User: The target is a DUF86 domain-containing protein from Chromobacterium: MPTPAERCQHMLDALQSVLQYTQGANLASYLANGMLQDSCCYQFVILGEAAKDLARLAAPQISQYAPGLVQQLSHANKLRCKLVHDYHQLDQRMIWNTIRGDAPALLQDLAQLRPYL

The starting nanobody, numbered sequentially, is: QVQLVESGGGLVQVGGSLRLSCVVSGSVNINYAIGWYRQAPGKRREMVADIEGSGSTFYAGSVKGRFTISRDNAKKTSYLQMNNVKPEDTGVYYCRLFSWDSYWGQGTQVTVSS

Modelled complex:
């Protein structure tokens, strides 16, 4: 049974993967690369599932040490829901900008929470 | 809640210039990306320009060299400088914010006249 620390590590790994996969890319090259898009979307599915579990399992620690994570975990789970249920209408421009704009901040916040789990 | 408010639209002569603004309010990561889109009557909404949190920019071919997107993070504002405007630039201009989801403003009308 995965622990809160393991769920946090699953999120850290997924975030590091999407940042690594898109290293050297730009918006144009990302939009032209279906394999890269699929790989990043798969990592966001993992991220959102782990985010849902972490929010449930570590609520006290999040409230005390990283209260800003509550909204970020909710966003990650909602994005997972879009990826699973509405993949035909998926906006890859939004995915790209979430990788480049939001992923680093979430990675930093999760790393800050990790020692308390 | 995230809100986007566009301003600066209006009437501009062919070959003229106009500067649009998009003010972002609400709880959002400062590294969000902003896109500008436009919709002419009877046409689909199309991307005009995009600026990332890093400052990296992307332009549609039809506006490259004429339009410049920028941002002022302290004011939570994006600007679209429209130079050498053409009749085909007429439409409603929308800003769009990208952060886990996408959010739209209500739009500002730009009308290019001769």
């Amino acid at each position: 049974m995965p622990t809160p620390a393991e769920r946090c590590q699953h999120m850290l790994d997924a975030l590091q993967s999407v940042l690594q996969y898109t290293q050297g890319a730009n918006l144009a090259s990302y939009l032209a690369n279906g394999m890269l898009q699929d790989s990043c979307c798969y990592q966001f599915v993992i991220l959102g599932e782990a985010a849902k579990d972490l929010a449930r399992l570590a609520a006290p620690q999040i409230s005390q040490y990283a209260p800003g994570l509550v909204q970020q975990l909710s966003h990650a789970n909602k994005l997972r829901c879009k990826l699973v249920h509405d993949y035909h209408q998926l906006d890859q421009r939004m995915i790209w900008n979430t990788i480049r704009g939001d992923a680093p901040a979430l990675l930093q916040d999760l790393a800050q929470l990790r020692p308390y789990l | 809640q995230v809100q986007l408010v566009e301003s600066g639209g209006g009437l501009v002569q062919v070959g003229g210039s106009l500067r649009l603004s998009c003010v972002v309010s609400g709880s959002v990561n400062i590294n969000y990306a902003i896109g500008w889109y436009r919709q002419a009557p009877g046409k689909r909404r199309e991307m005009v320009a995009d600026i990332e949190g890093s400052g990296s920019t992307f332009y549609a071919g039809s506006v490259k060299g004429r339009f410049t997107i920028s941002r002022d993070n302290a004011k939570k504002t994006s600007y679209l400088q429209m130079n050498n405007v053409k009749p085909e630039d007429t439409g409603v201009y929308y800003c769009r914010l990208f952060s886990w989801d996408s959010y739209w403003g209500q739009g500002t009308q730009v009308t290019v006249s001769s």

Expert: Every structure and effect on binding here is a computed prediction, not a measurement.

User: What do F98N and Y103F do together?

Expert: They are expected to hurt badly. In the binder's CDR3, Phe98 rests against the target's Arg93, Met94 and Asn97, whereas Asn98 makes only a backbone hydrogen bond to Asn97. Position 103 loses a faint contact with target His75, and binder Asp101 trades its salt bridge with Lys82 for contact with His75. Lost aromatic packing may matter, but neither edit is isolated.

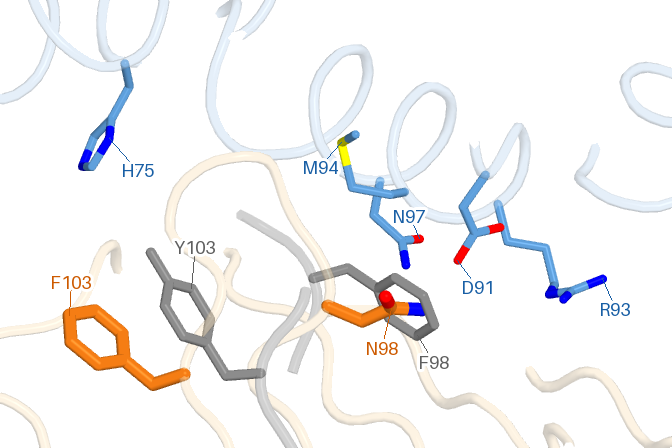
F98N and Y103F near target His75, Arg93, Met94 and Asn97, with old side chains gray, new ones orange and target residues blue. Throughout, dashed lines are the polar contacts of just the one model drawn; only those that persist from model to model count as bonds in the text.

User: What about E52D in CDR2?

Expert: It is expected to hurt. Binder Glu52 hydrogen-bonds to target Trp96, while Asp52 only grazes Asn97. The charge is unchanged, so the shorter reach is probably responsible.

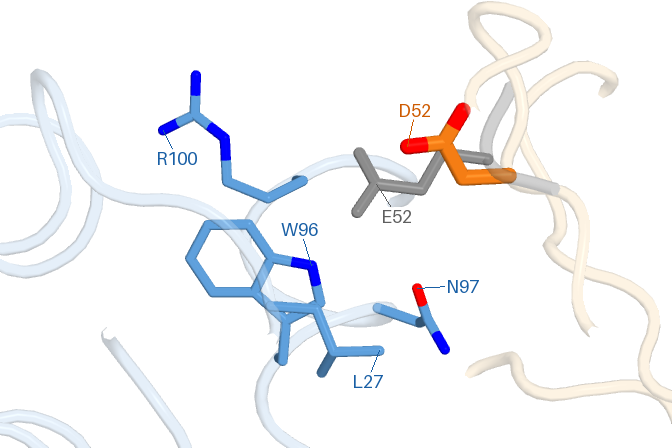
E52D near target Trp96, Asn97 and Arg100.

User: And S27K with F98Y?

Expert: Little change is expected, so the starting design remains the current lead. Binder Tyr98 covers the same three target residues as phenylalanine, suggesting either ring fits. In CDR1, Lys27 gives up only a marginal contact with target Gln71.

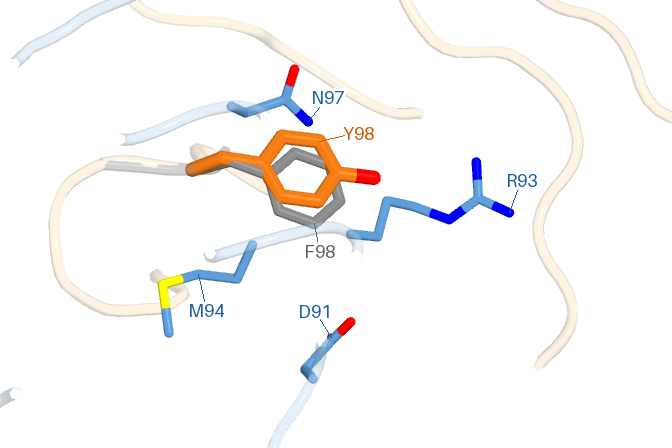
F98Y near target Arg93, Met94 and Asn97.

User: How does N29L with D50R fare?

Expert: This pair is expected to hurt severely. In the current lead, binder Asn29 hydrogen-bonds to target Asp102 and the Gly101 backbone, and Asp50 lies against target Leu27. The edited design has no reliable placement, so the cause is unclear.

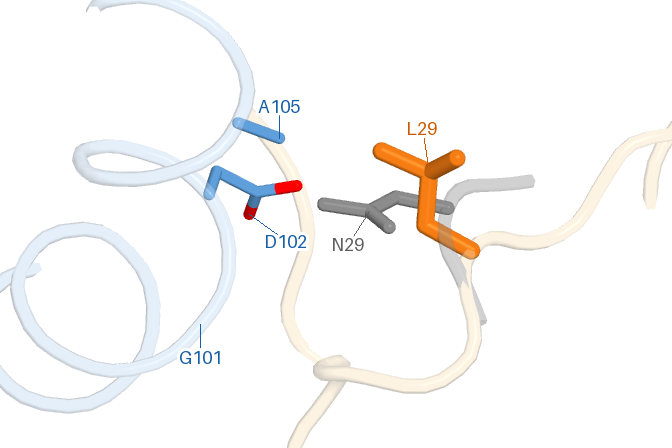
N29L overlaid on the earlier design's pose, near target Gly101, Asp102 and Ala105.

User: What does S102A do?

Expert: The edit is expected to hurt. Binder Ser102 in CDR3 only brushes target Met94, and alanine has no lasting contact. That small difference doesn't explain the result.

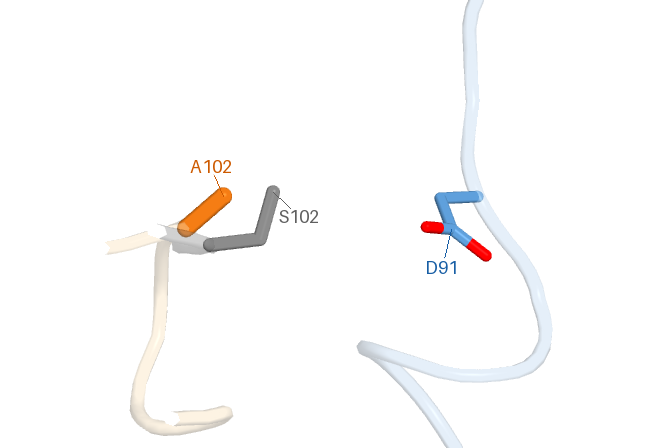
S102A near target Asp91.

User: What about D50S?

Expert: It is expected to hurt greatly, and no dependable pose emerges. Serine may be too short to fill the space binder Asp50 occupies beside target Leu27.

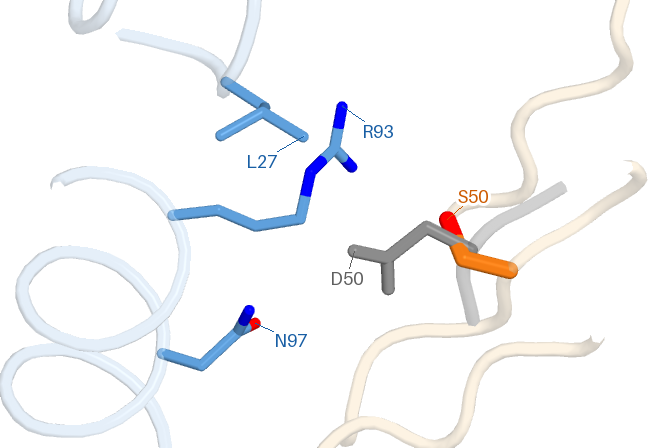
D50S near target Leu27, Arg93 and Asn97.

User: And S102F?

Expert: Expect it to hurt badly. Binder Ser102's light contact with target Met94 gives way to an uncertain pose. Since alanine also fares worse, serine's small, polar side chain may matter to the loop's shape.

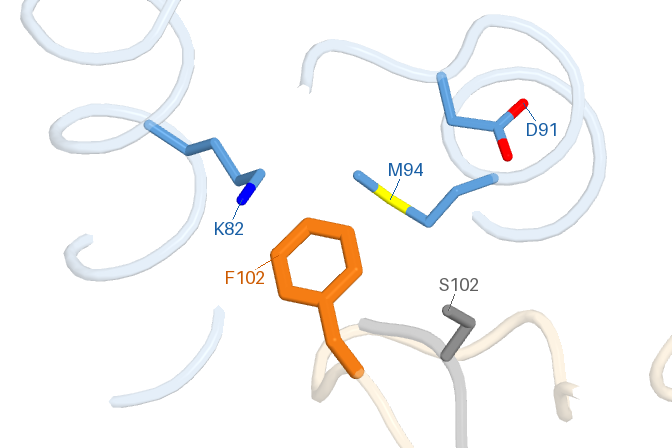
S102F near target Lys82, Asp91 and Met94.

User: How does D101S do?

Expert: This one is expected to hurt. Binder Asp101 forms a salt bridge with target Lys82, whereas neutral serine merely skims Lys82 and Met94. The charge pair appears useful.

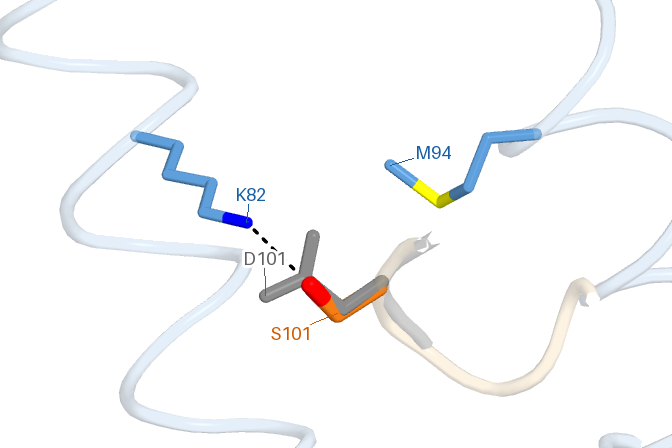
D101S near target Lys82 and Met94.

User: What about A33L with E52Y?

Expert: Together they are expected to hurt a great deal. Binder Leu33 in CDR1 meets target Asn97, as alanine does. Tyr52 replaces the hydrogen bond to target Trp96 with packing against Trp96 and Leu27. The lost bond or the added bulk could be responsible.

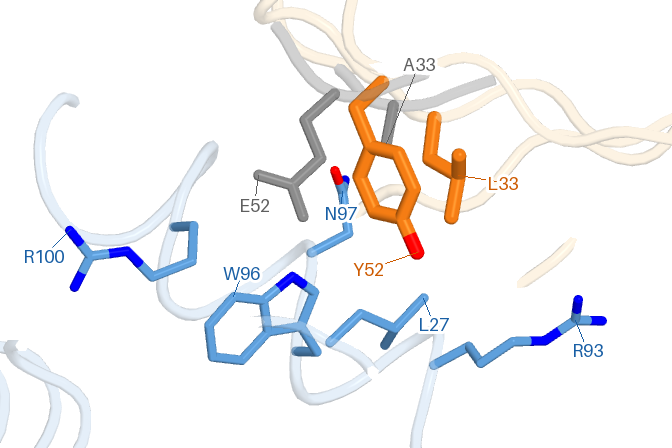
A33L and E52Y near target Leu27, Trp96 and Asn97.

User: And S99E in CDR3?

Expert: It is expected to make little difference. Binder Ser99's hydrogen bond to target Asp102 becomes a close approach of two negative charges, and binder Trp100 loses its backbone hydrogen bond to Thr98. The contacts don't explain why this is tolerated.

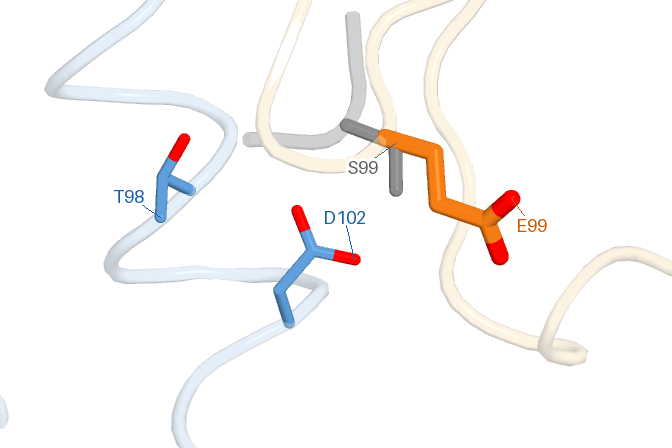
S99E near target Thr98 and Asp102.

User: What do N31P and Y103L do?

Expert: They are expected to hurt severely, leaving no trustworthy pose. In the current lead, binder Asn31 sits against target Gly101 and Tyr103 grazes His75. Proline could distort CDR1, but the two effects can't be separated.

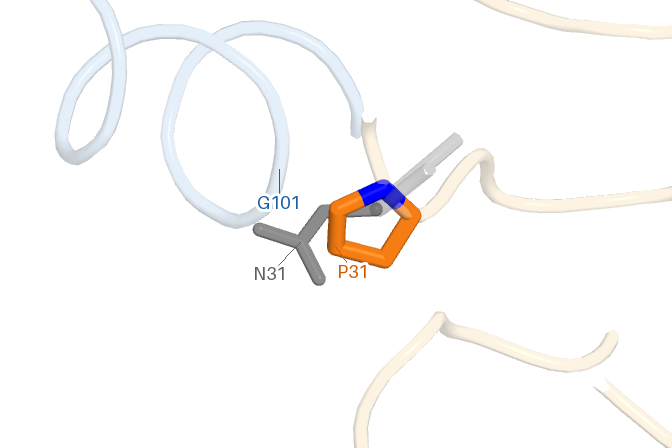
N31P near target Gly101.

User: How about S99N?

Expert: Predicted binding stays about level. Binder Asn99 only brushes target Asp102, again suggesting serine's hydrogen bond is dispensable. Binder Asn29 gains contact with Ala105, while Phe98 loses Arg93 and Trp100 loses its backbone bond to Thr98.

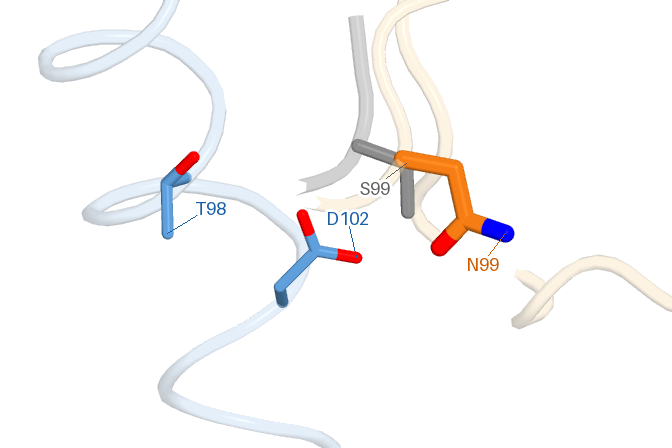
S99N near target Thr98 and Asp102.

User: And N29T with S99Q?

Expert: The pair is expected to help, and this design becomes the current lead. Both binder positions lose their hydrogen bonds to the target, and binder Trp100 loses its Phe44 contact and Thr98 backbone bond. However, binder Glu52 gains packing and a salt bridge with target Arg100. That may outweigh the losses, though neither edit can be credited alone.

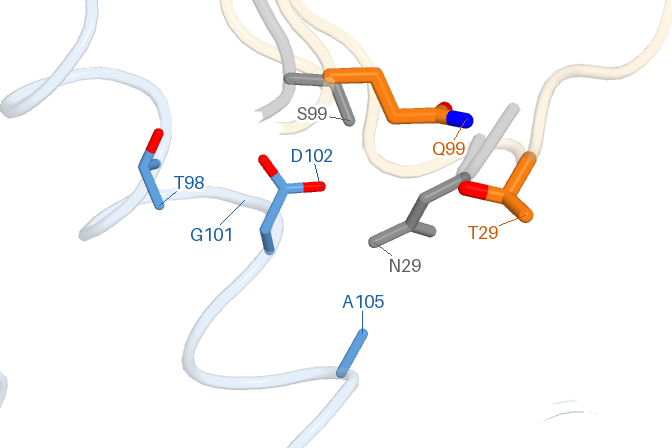
N29T and S99Q near target Thr98, Gly101, Asp102 and Ala105.

User: What does I34F add?

Expert: It is expected to help, so it joins the current lead. Neither side chain at this CDR1 position makes steady contact with the target. Binder Thr29 gains a hydrogen bond to Asp102, while Asp50 loses one to Asn97. The effect is presumably indirect, perhaps through internal packing that repositions CDR1.

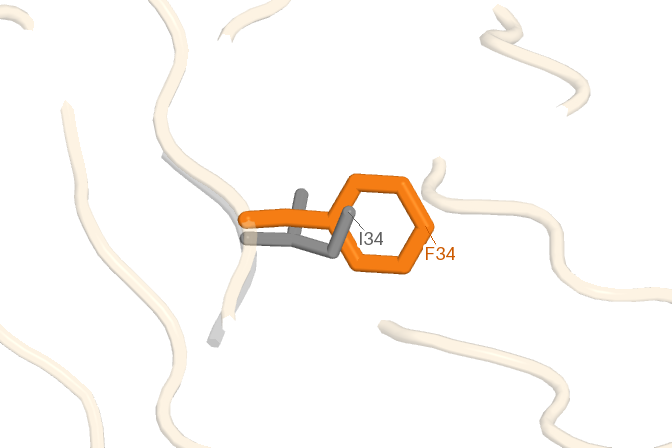
I34F, with no target residue close enough to be drawn.

User: What about F58W in CDR2?

Expert: No real change is expected, and the edit isn't kept. Binder Phe58 covers target Leu27 and Ala28, and tryptophan retains only Leu27. Elsewhere, binder Met47 reaches Leu27, and Asp50 and Trp100 gain hydrogen bonds to Asn97 and Gln72, with no net benefit.

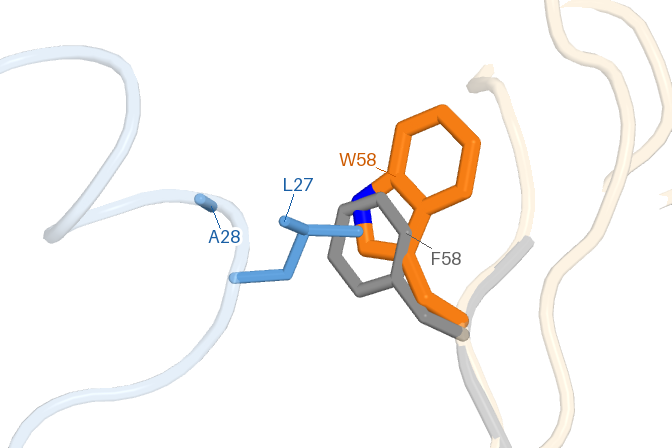
F58W near target Leu27 and Ala28.

User: And R96S in CDR3?

Expert: It is expected to hurt badly. Binder Arg96 forms a salt bridge with Asp91 in a target loop, which serine cannot replace. Binder Glu52's bridge to Arg100 also disappears, and new hydrogen bonds from Gln99 and Trp100 don't compensate. The arginine probably helps anchor the whole pose.

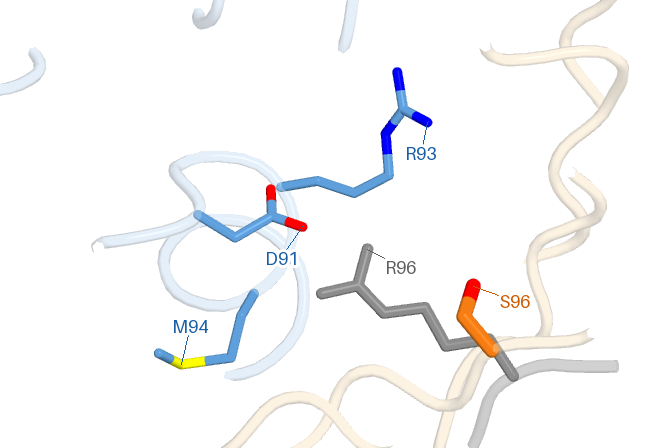
R96S near target Asp91, Arg93 and Met94.

User: How does T29R fare?

Expert: The edit is expected to hurt. Binder Thr29 hydrogen-bonds to target Asp102, but arginine lies against Gln72 instead of pairing with that acid. Binder Asn31 also loses its bond to the Gly101 backbone. A compact side chain seems to fit better.

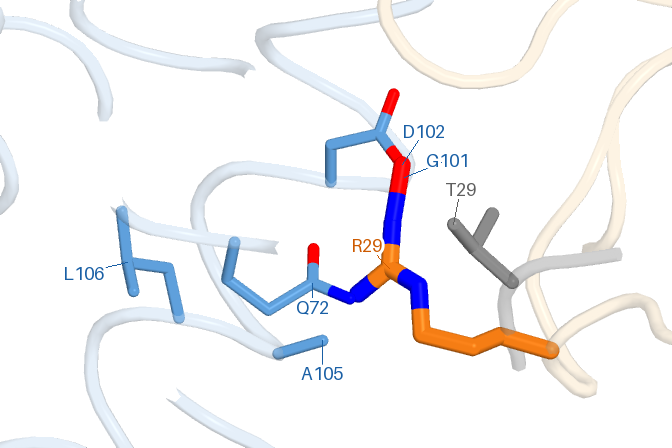
T29R near target Gln72, Gly101 and Asp102.

User: What about E52R with Y103N?

Expert: These are expected to hurt greatly. Binder Arg52 still touches target Arg100, but loses both the salt bridge and the hydrogen bond to Trp96, while Asn103 loses the faint His75 contact. Repulsion between the arginines is plausible, though Y103N may contribute.

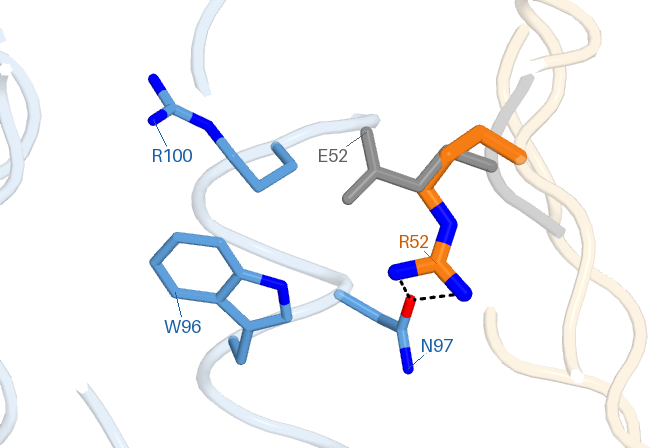
E52R near target Trp96, Asn97 and Arg100.

User: And D50N?

Expert: It is expected to help, and it is carried forward. In the current lead, binder Asp50 only grazes target Leu27 and Asn97. Asparagine packs against Leu27 and hydrogen-bonds to Asn97, and framework Met47 also reaches Leu27. A neutral amide probably sits more comfortably beside leucine while keeping the length that serine lacks.

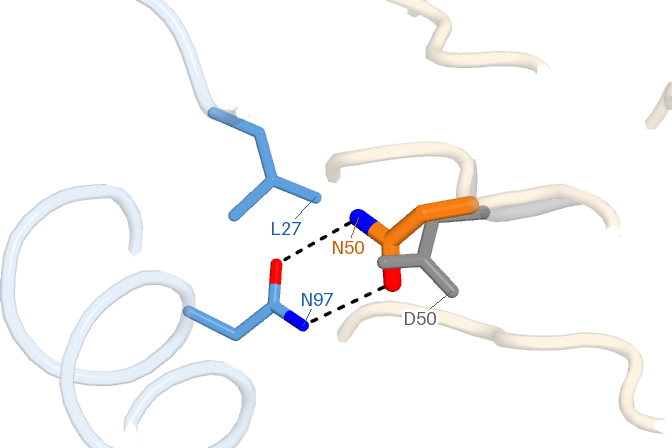
D50N near target Leu27 and Asn97.

User: Which design is best overall?

Expert: The one carrying N29T, I34F, D50N and S99Q, which is predicted to bind far better than the start, with a confidently modelled interface: QVQLVESGGGLVQVGGSLRLSCVVSGSVTINYAFGWYRQAPGKRREMVANIEGSGSTFYAGSVKGRFTISRDNAKKTSYLQMNNVKPEDTGVYYCRLFQWDSYWGQGTQVTVSS

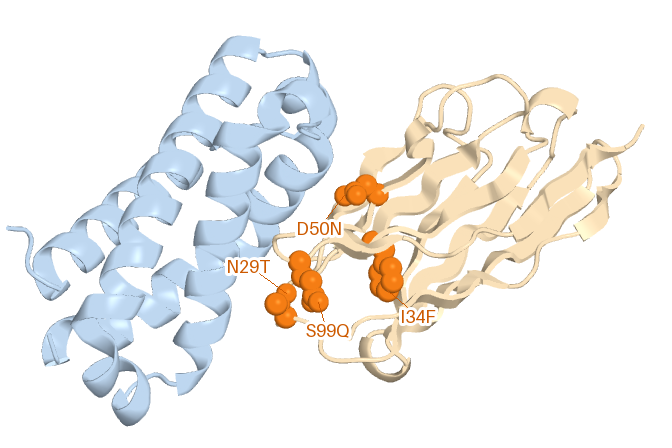
The final complex, with the target pale blue, the binder pale orange and side chains that differ from the start as orange spheres.

User: What does this target want from a binder?

Expert: The predictions favor nonpolar packing on a largely helical surface, supported by three salt bridges: binder Arg96 with target Asp91, binder Asp101 with Lys82, and binder Glu52 with Arg100. Binder Trp100 nestles among target Leu47, His75, Ala76, Leu79, Thr98 and Leu106, though no edit tests it.

They also favor an aromatic ring at binder position 98 against Met94 and Asn97, another at 58 over Leu27, and a neutral amide at 50 between Leu27 and Asn97. Position 29 suits a compact polar residue near target Asp102, 34 prefers phenylalanine to isoleucine, and 99 tolerates several polar side chains.

The edits to avoid are those that remove the salt-bridging charges, shorten binder Glu52, put serine at 50 or arginine at 29, or swap binder Ser102 for alanine or phenylalanine. Proline at 31, tyrosine or arginine at 52, and replacements for Tyr103 are also suspect, although they appear only in paired edits.